# Reading a Nanobody Interface: Designing Against a DUF4145 Domain

The target is a DUF4145 domain-containing protein from Gammaproteobacteria, possibly one domain of a longer chain. The binder is a nanobody of 112 residues. Structures and outcomes alike come from computation; nothing here has been measured in a laboratory.

Target sequence: MYFSKTELAIIQIERAIDLFIDERDFVSTLTLAGAAEEMLGNILHANGMENILAELHPWFQEKYDSDASFGQFARKANEIRNELKHGHSFPDLEHKVEVSEPLAAQMLMRALVNYKNFDLEPTVKMWKFVSWLKEREEEIFSNW

Starting nanobody: EVQLVESGGGLVQAGGSLRLSCVASGITLKDAAMAWYRQPPGNERDWVATIARKGTDYADSVKGRFTVSRDNAKNTLYLQMNSLEPEDTATYYCWDIKRDIWGQGTLVTVSS

Co-folded model of the target and the binder:
């Protein structure tokens, strides 16, 4: 079967939302939302458009490290997602990786901002997650 | 100025029906992403339903019994509630998700 990248992003984001809300499976949520966020972000960048990491980089510099390059910021922002895909940084099966509800929700938000930046229409399931997030903004972003 | 005003709440016997209305002013509801939430007495708000330009979604607890719809000519969002149960007793709110605007709520009491 053949899928457009728009169709792939919708499939991954909607499945990630179901896993997040209905099953509280934050590991699978981070994997799927992280894939969609990265794919959409790379396409935005390739087309000269701003992605969520580019939007957040100046905020990170102002709040935490005025000298941080985009690459340094992106590596930090993607640390958990990369650990779920790759074993290179800590090649030890007993090494532990933190996964939590706020981290999964934040990655879903990042994917949705990239999706919105294409002016694509959000699905009803995407709006369901947005409403969930707005109700819990303080909790989800308390350590930002 | 944007406002959402709910109405249609009241006392109803179990098994009965009610239709809630949410009238918008200062904005159009056409194509808006809207939600119904409810707050049972002494509890937190629970999601009930979402309607967007293309599609609706419902909480499992109300699926098949509740229907969300809108009338663009009247700029009004509806929640049709059938086969009501005592557990449906709550204050019901409509919400414009993007604008983050809530109505004042309308109380529904379902007696056994």
């Amino acid at each position: 079967m053949y899928f457009s990248k728009t169709e792939l992003a919708i499939i991954q984001i909607e499945r990630a939302i179901d896993l997040f809300i209905d099953e509280r499976d934050f590991v699978s949520t981070l994997t799927l939302a992280g894939a969609a966020e990265e794919m959409l972000g790379n396409i935005l960048h390739a087309n000269g458009m701003e992605n969520i990491l580019a939007e957040l980089h100046p905020w990170f510099q102002e709040k935490y490290d005025s000298d941080a390059s985009f690459g340094q910021f992106a590596r930090k922002a993607n640390e958990i997602r990369n650990e779920l895909k790759h074993g290179h940084s800590f090649p030890d099966l007993e090494h532990k990786v933190e996964v939590s509800e706020p981290l999964a929700a934040q990655m879903l938000m990042r994917a949705l901002v990239n999706y919105k930046n294409f002016d694509l229409e959000p699905t009803v399931k995407m709006w369901k997650f947005v409403s969930w997030l707005k109700e819990r903004e303080e909790e989800i972003f308390s350590n930002w | 100025e944007v406002q959402l005003v709910e109405s249609g709440g009241g006392l109803v016997q179990a098994g009965g029906s009610l239709r809630l209305s949410c009238v918008a002013s200062g904005i159009t509801l056409k194509d808006a992403a809207m939600a119904w939430y409810r707050q049972p007495p002494g509890n937190e708000r629970d999601w009930v339903a979402t309607i967007a330009r293309k599609g609706t979604d419902y909480a499992d607890s109300v699926k098949g019994r509740f229907t969300v719809s809108r009338d663009n000519a009247k700029n009004t969002l509806y929640l049709q509630m059938n086969s009501l149960e005592p557990e449906d007793t709550a204050t019901y709110y409509c919400w414009d998700i993007k604008r983050d605007i809530w109505g004042q709520g309308t109380l529904v009491t379902v007696s056994s």

Both chains are numbered sequentially, so the nanobody's numbers do not follow a standard antibody scheme.

The site lies mostly along a target helix running from Val124 to Glu135, with Glu121 in the loop before it and Asp22 on another helix. It is a mixed surface. Trp127, Val124 and Val130 offer apolar contact, Lys125, Lys128 and Lys134 carry positive charge, Glu121 and Glu135 carry negative charge, and Ser131 is polar.

In the starting model, the binder's Ala33 (CDR1), Ile97 and Lys98 (both CDR3) lie against Trp127. In CDR2, Thr50 and Ala52 touch Val124, Arg53 forms a salt bridge with Glu121, and Asp57 forms one with Lys128. Trp95 in CDR3 covers Ser131, Lys134 and Glu135. The framework adds Tyr37 at Ser131, Trp47 at Lys128 and Trp102 at Glu135.

Each candidate below changes the parent, meaning the best design so far.

## 1. Lys98→Glu

This change reverses a charge in CDR3. It is predicted to be helpful, and the candidate becomes the new parent. Lys98 only lies against the target's Trp127. Glu98 keeps that contact and adds a salt bridge with Lys116, while its backbone hydrogen-bonds to Lys134. The likely reason is charge: an acid suits a neighborhood containing two target lysines better than another base does.

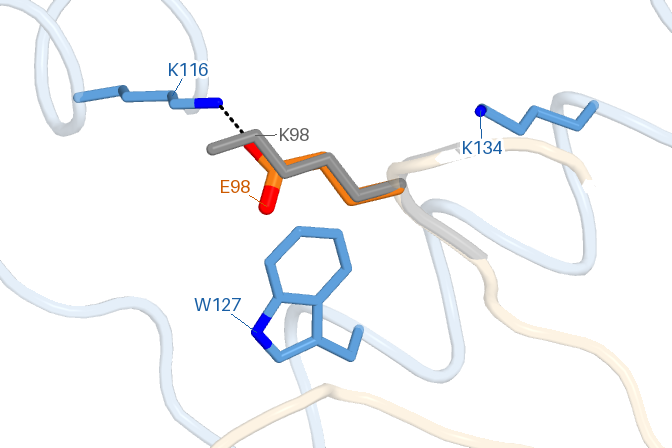
Close-up of Lys98→Glu with target residues Lys116, Trp127 and Lys134; the old side chain is gray, the new one orange and the target's residues blue. Only one of the repeated predictions is pictured each time, with dashes for its possible hydrogen bonds; the text goes by what most predictions agree on, which may be fewer bonds.

## 2. Ile97→Trp

The neighboring CDR3 residue goes from a medium-sized apolar side chain to a large aromatic one. By the score the candidate is far inferior, so the parent stays. Ile97 rests on the target's Trp127 and Ser131, and its backbone hydrogen-bonds to Lys134. With Trp97, the model no longer settles on a binding arrangement it trusts. Perhaps there is too little room for the extra bulk.

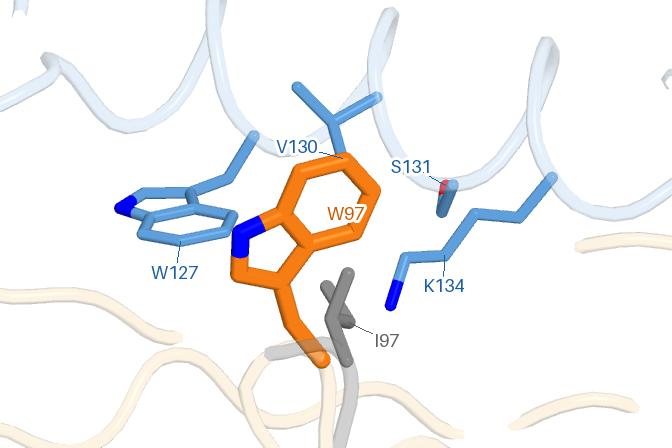
Close-up of Ile97→Trp, the variant laid onto the earlier design's pose, with target residues Trp127, Val130, Ser131 and Lys134.

## 3. Ala52→Gln and Arg53→Phe

Two adjacent CDR2 residues change together. The pair is predicted to be very harmful, and the parent is kept. Ala52 sits against the target's Val124, while Arg53 pairs with Glu121; neither contact survives in a reliable model. Replacing a base with an uncharged ring gives up the attraction to Glu121, which may contribute, but the two changes cannot be separated.

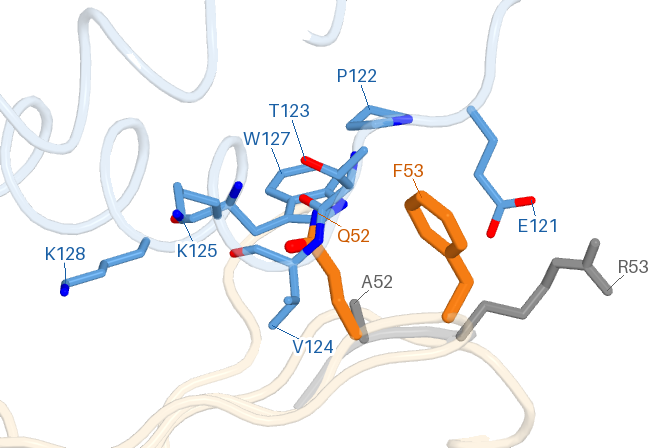
Close-up of Arg53→Phe and Ala52→Gln, the variant laid onto the earlier design's pose, with target residues Glu121, Pro122, Thr123, Val124, Lys125, Trp127 and Lys128.

## 4. Ala33→Glu, Thr56→Asp, Trp95→Tyr and Glu98→Ile

Four changes span all three CDRs. The candidate comes out far behind in the prediction and is dropped. In the parent, Ala33 lies against Trp127, Thr56 makes only marginal contact with Val124, Trp95 covers Ser131, Lys134 and Glu135, and Glu98 pairs with Lys116. The new model gives no dependable placement for any of them. Losing the acid at 98 may hurt, though no single change can be blamed.

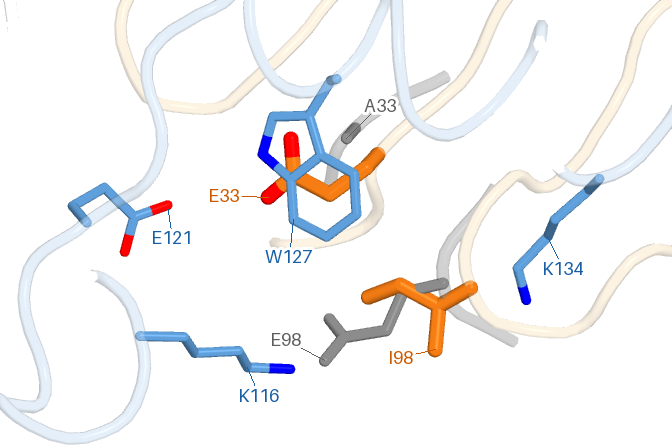
Close-up of Glu98→Ile and Ala33→Glu with target residues Lys116, Glu121, Trp127 and Lys134.

## 5. Arg53→Lys, Thr56→Ile and Asp100→Tyr

Here two CDR2 changes join one in CDR3. The modelled interaction gets stronger, and the candidate is the new parent. Lys53 still touches the target's Glu121 but loses Arg53's salt bridge, and Ile56 grazes Val124 much as Thr56 does. Asp57 also loses its salt bridge with Lys128. The clearest gain is at 100, where Asp hardly meets Lys134, while Tyr lies against it and hydrogen-bonds to Glu135. That larger, aromatic contact may outweigh the losses, but the credit belongs to the set.

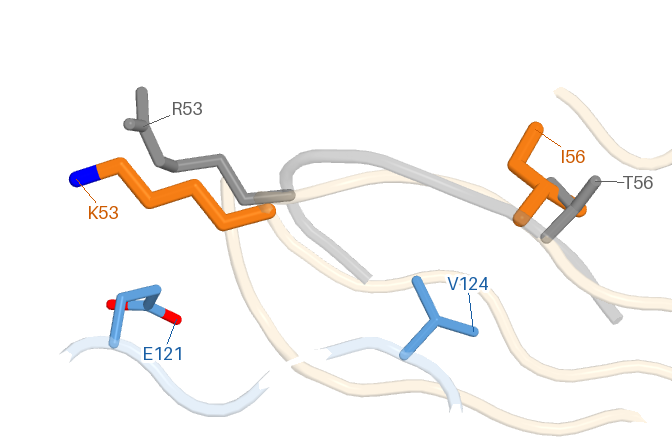
Close-up of Arg53→Lys and Thr56→Ile with target residues Glu121 and Val124.

## 6. Tyr100→Phe

This change removes one hydroxyl group from CDR3. It is predicted to be harmless: the score is about level, and the parent stays. Phe100 loses the hydrogen bond to the target's Glu135 but still lies against both Lys134 and Glu135. Several neighboring contacts also disappear, including Trp102 on Glu135. The level result suggests that the aromatic ring matters more here than the hydroxyl.

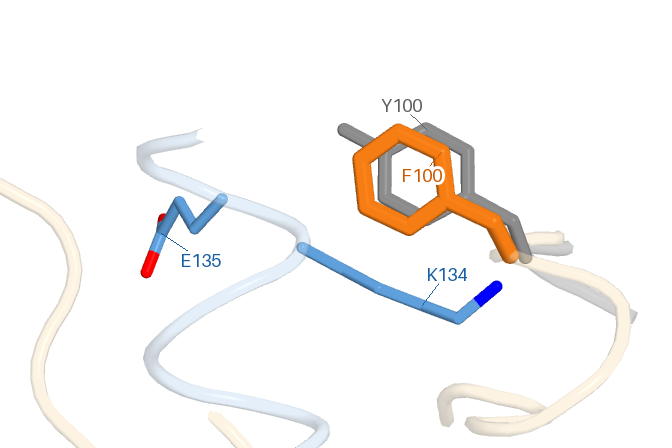
Close-up of Tyr100→Phe with target residues Lys134 and Glu135.

## 7. Ala33→Leu and Glu98→Arg

CDR1 gains bulk while CDR3 swaps an acid for a base. The pair is far inferior by the score, and the parent remains. Ala33 and Glu98 both contact the target's Trp127, and Glu98 also pairs with Lys116; no trustworthy arrangement replaces these contacts. Arg98 would place positive charge near target lysines, a plausible source of trouble, although Leu33 may share the blame.

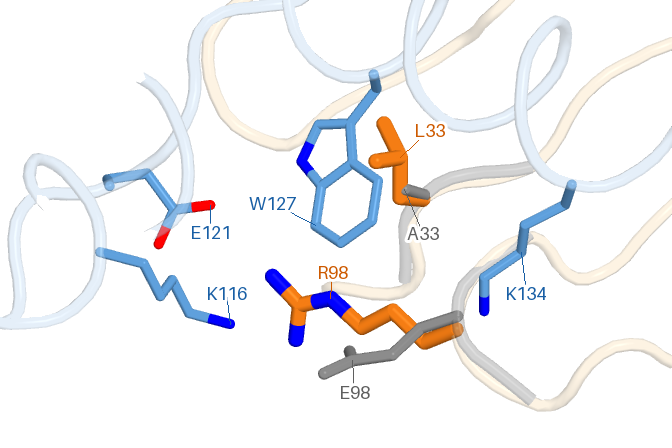
Close-up of Glu98→Arg and Ala33→Leu, the variant laid onto the earlier design's pose, with target residues Lys116, Glu121, Trp127 and Lys134.

## 8. Lys30→Arg, Asp31→Asn, Glu98→Lys and Tyr100→Asp

Two CDR1 changes accompany two in CDR3. Together they are predicted to be harmful, and the parent stays. Positions 30 and 31 have no steady target contact before or after. Lys98 keeps Trp127 but loses the salt bridge with Lys116 and the backbone hydrogen bond to Lys134. Asp100 scarcely reaches Lys134, and Tyr100's bond to Glu135 is gone. A regained salt bridge between Asp57 and Lys128 does not make up the difference. The lost CDR3 contacts probably matter, but their shares are unknown.

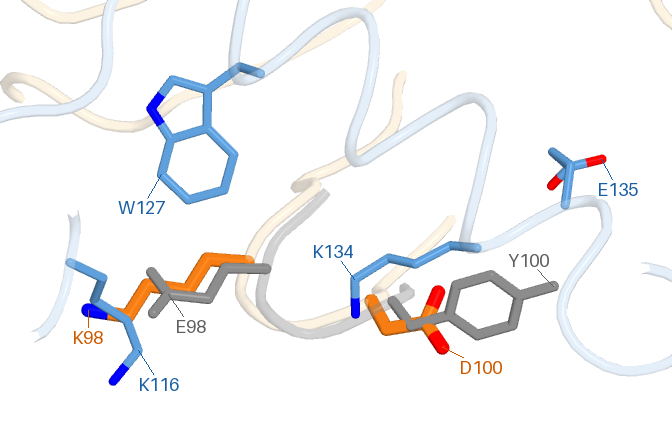
Close-up of Glu98→Lys and Tyr100→Asp with target residues Lys116, Trp127, Lys134 and Glu135.

## 9. Gly55→Ala

A single methyl group is added in CDR2. The candidate falls far behind in the prediction, so the parent is kept. Gly55 has only slight contact with the target's Val124, and the variant yields no reliable pose. So little contact cannot explain so large a drop. Gly is the smallest and most flexible residue, and this turn may need one of those properties.

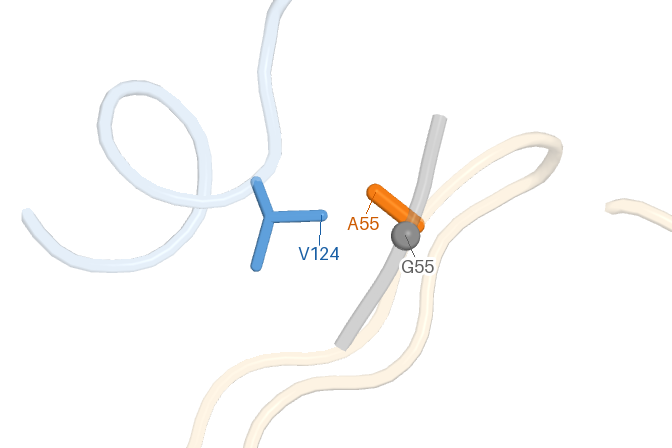
Close-up of Gly55→Ala with target residue Val124.

## 10. Ala52→Pro and Lys53→Arg

These are neighboring CDR2 positions again. The pair is predicted to be very harmful, and the parent does not change. Ala52 lies against the target's Val124 and Trp127, and Lys53 touches Glu121; the model finds no convincing replacement. Since Arg53 pairs with Glu121 in the starting design, rigid Pro52 is the likelier suspect, though this test does not isolate it.

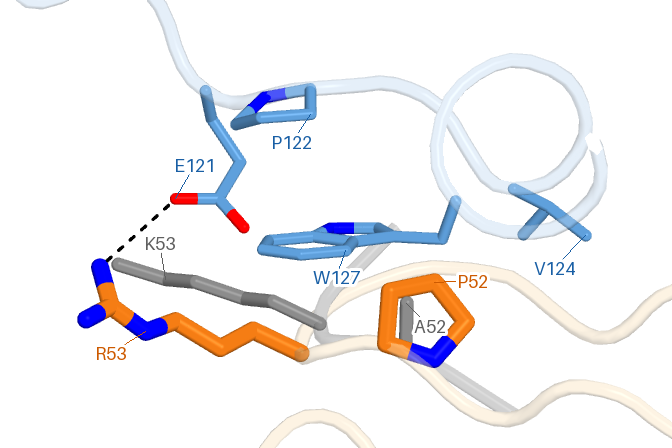
Close-up of Ala52→Pro and Lys53→Arg with target residues Glu121, Pro122, Val124 and Trp127.

## 11. Gly55→Leu

The same Gly now receives a large apolar side chain. By the score it is far inferior, and the parent stays. One might expect Leu to enrich the faint contact with the target's Val124, but no confident arrangement emerges. Together with the Ala55 result, this suggests that a side chain of any size is poorly tolerated here.

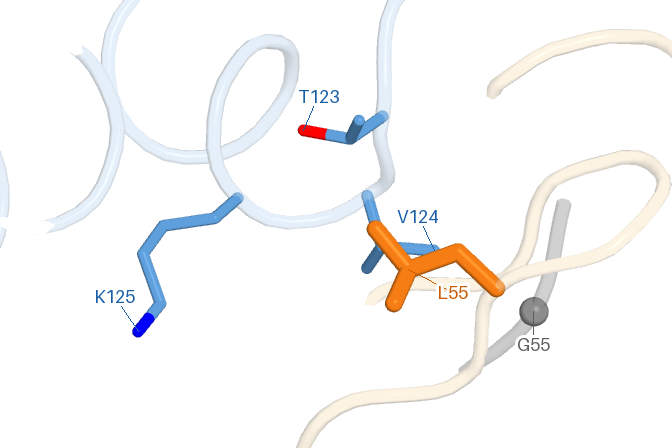
Close-up of Gly55→Leu, the variant laid onto the earlier design's pose, with target residues Thr123, Val124 and Lys125.

## 12. Leu29→Ile and Asp57→Glu

One change is in CDR1, the other in CDR2. The candidate comes out ahead in the prediction and becomes the parent. Position 29 has no steady target contact in either model. Asp57 barely meets Val124 and Lys128, whereas Glu57 lies against Val124 and forms a salt bridge with Lys125. Thr50 gains contact with Trp127, while Ala52 loses it and Lys54 leaves Glu121. The longer acid may reach the lysines more readily, but Ile29's share is untested.

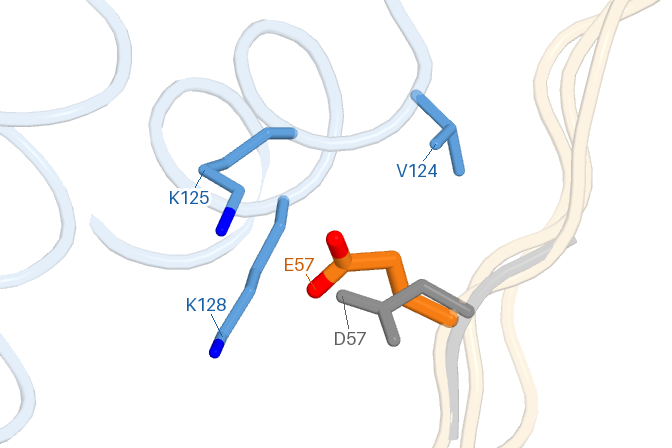
Close-up of Asp57→Glu with target residues Val124, Lys125 and Lys128.

## 13. Ile97→Ala

This CDR3 change trims an apolar side chain. It is predicted to be very harmful, and the parent stays. Ile97 covers the target's Trp127, Val130 and Ser131, with its backbone hydrogen-bonded to Lys134. With Ala97, no dependable pose remains. The simplest inference is that, in this parent, too much apolar contact is lost.

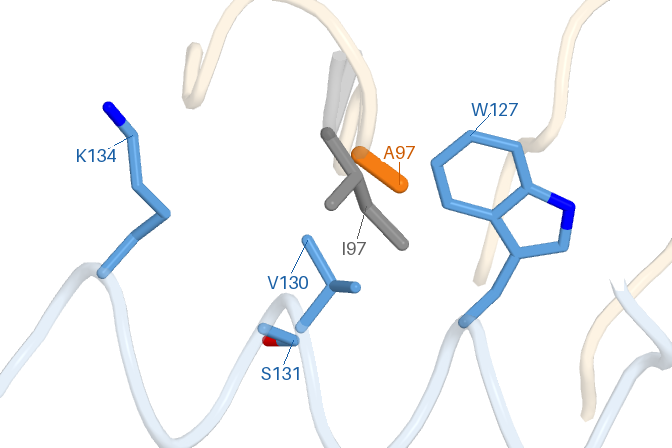
Close-up of Ile97→Ala with target residues Trp127, Val130, Ser131 and Lys134.

## 14. Thr50→Glu, Ile56→Phe, Trp95→Asn and Glu98→Asp

Two CDR2 changes meet two in CDR3. The modelled interaction becomes far weaker, and the parent is retained. Thr50 touches Val124 and Trp127, Trp95 covers Ser131, Lys134 and Glu135, and Glu98 lies on Trp127; none keeps a trusted placement. Exchanging Trp95 for small, polar Asn sacrifices a broad aromatic surface, a probable but unproven contributor.

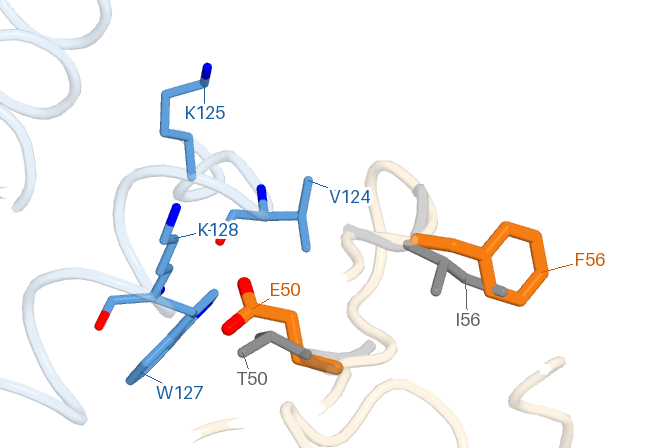
Close-up of Thr50→Glu and Ile56→Phe, the variant laid onto the earlier design's pose, with target residues Val124, Lys125, Trp127 and Lys128.

## 15. Lys53→Arg, Glu57→Thr, Glu98→Asp and Tyr100→His

This set again divides between CDR2 and CDR3. It is far inferior by the score, leaving the parent in place. The parent's Glu57 pairs with the target's Lys125, Glu98 lies on Trp127, and Tyr100 meets Lys134 and Glu135; the variant offers no reliable substitute. Thr57 cannot supply the acid's charge, which may matter, but four changes share the result.

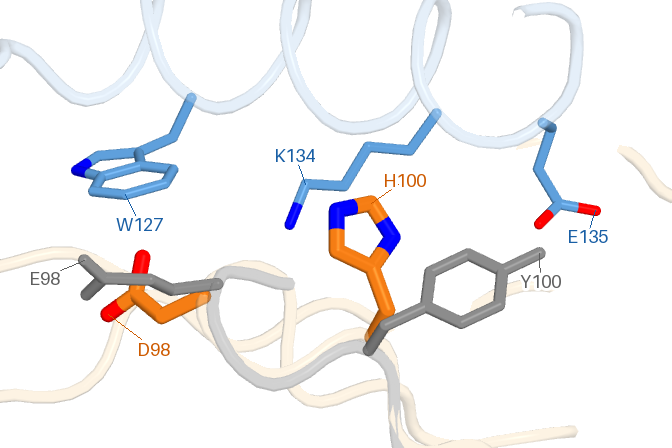
Close-up of Tyr100→His and Glu98→Asp, the variant laid onto the earlier design's pose, with target residues Trp127, Lys134 and Glu135.

## 16. Glu57→Asp and Tyr100→Asp

Both positions return to their starting residues. The pair is predicted to be harmful, and the parent stays. Asp57 still touches Val124 but pairs with Lys128 instead of Lys125, and Glu98 regains its salt bridge with Lys116. Asp100, however, hardly contacts Lys134. Losing Tyr100's larger surface is a reasonable explanation, though the shorter acid at 57 could also contribute.

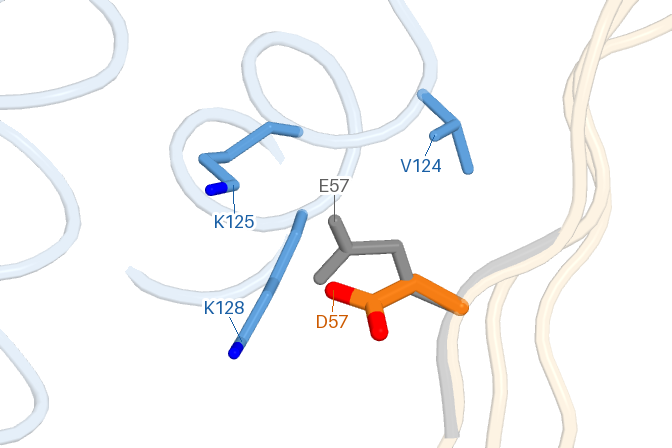
Close-up of Glu57→Asp with target residues Val124, Lys125 and Lys128.

## 17. Asp31→Asn, Lys53→Arg, Ile97→Ala and Tyr100→Asp

One CDR1 change, one in CDR2 and two in CDR3 arrive together. The candidate is superior by the score and becomes the parent. Asn31 has no steady target contact. Arg53 regains the salt bridge with Glu121, and Asp100 now forms one with Lys134. Ala97 keeps only Trp127, while framework residues Tyr37 and Arg45 gain contact with Glu135. The new charge pairs may compensate for the smaller apolar surface. Ala97 fails alone, so its success here seems to depend on its companions.

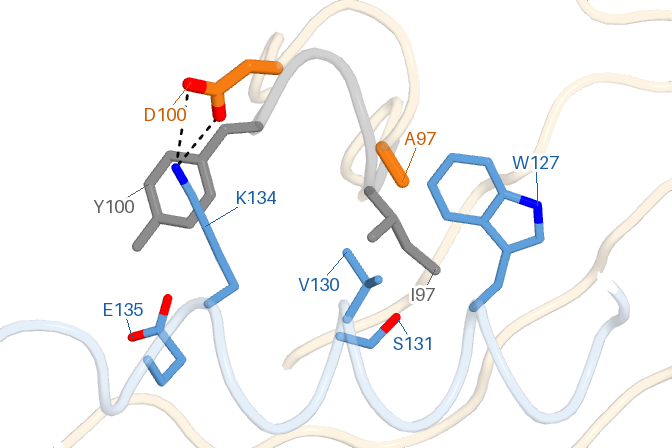
Close-up of Ile97→Ala and Tyr100→Asp with target residues Trp127, Val130, Ser131, Lys134 and Glu135.

## 18. Thr50→Ser, Gly55→Glu and Ile56→Thr

Three CDR2 residues change at once. The set is predicted to be very harmful, and the parent stands. Thr50 lies against the target's Trp127 and Lys128 and hydrogen-bonds to Ser131, while Gly55 and Ile56 only skim Val124. No trusted pose survives. Glu55 is the likeliest problem, given the two earlier failures at that Gly, but the others are not cleared.

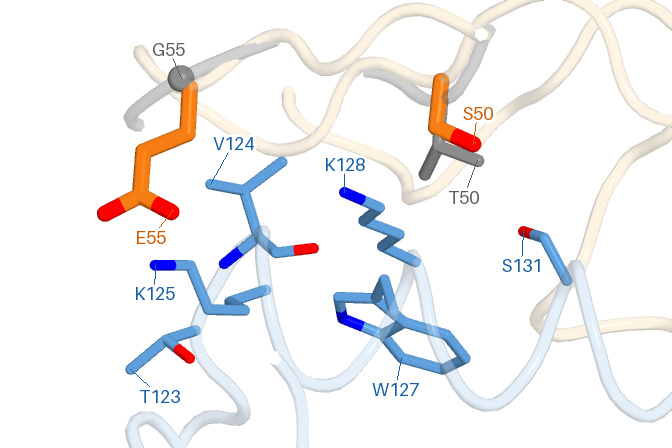
Close-up of Thr50→Ser, Gly55→Glu and Ile56→Thr's neighborhood, the variant laid onto the earlier design's pose, with target residues Thr123, Val124, Lys125, Trp127, Lys128 and Ser131.

## The best design and its lessons

The parent from candidate 17 is the overall best, and it is predicted to be far better than the start.

Final nanobody: EVQLVESGGGLVQAGGSLRLSCVASGITIKNAAMAWYRQPPGNERDWVATIARKGIEYADSVKGRFTVSRDNAKNTLYLQMNSLEPEDTATYYCWDAERDIWGQGTLVTVSS

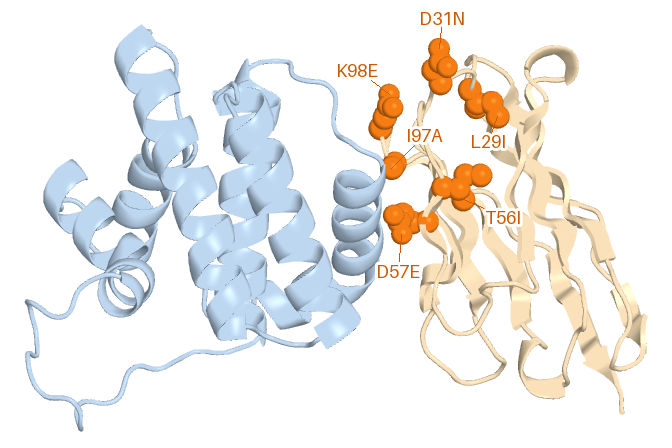
The whole final complex, with the target pale blue, the binder pale orange and the side chains that differ from the start shown as orange spheres.

The predictions favor a binder that matches this target's mixed surface with apolar contact at the center and opposite charges around it. Trp127 is the center, met by Ala33, Thr50, Ala97 and Glu98. Small residues at 33 and 52 are the safe choice, since every larger replacement fails, though always in company. Gly55 is best left alone: Ala and Leu each fail there singly.

Around that center, charge is the guide. An acid at 57 suits Lys125 or Lys128, with Glu present in the best design. Arg53 can pair with Glu121, but Lys is also tolerated. Glu98 is the clearest single gain; bases there appear only in losing sets after that, and even Asp fails in combination.

Trp95 should keep its broad aromatic surface over Ser131 and Lys134, although its replacements are never tested alone. Positions 97 and 100 depend on context. Ile97 tolerates neither Trp nor Ala by itself, yet Ala works in the final combination. At 100, an aromatic residue serves one parent, while Asp serves the last by pairing with Lys134. The wider lesson is to judge a side chain with its neighbors, and to test changes singly when the cause matters.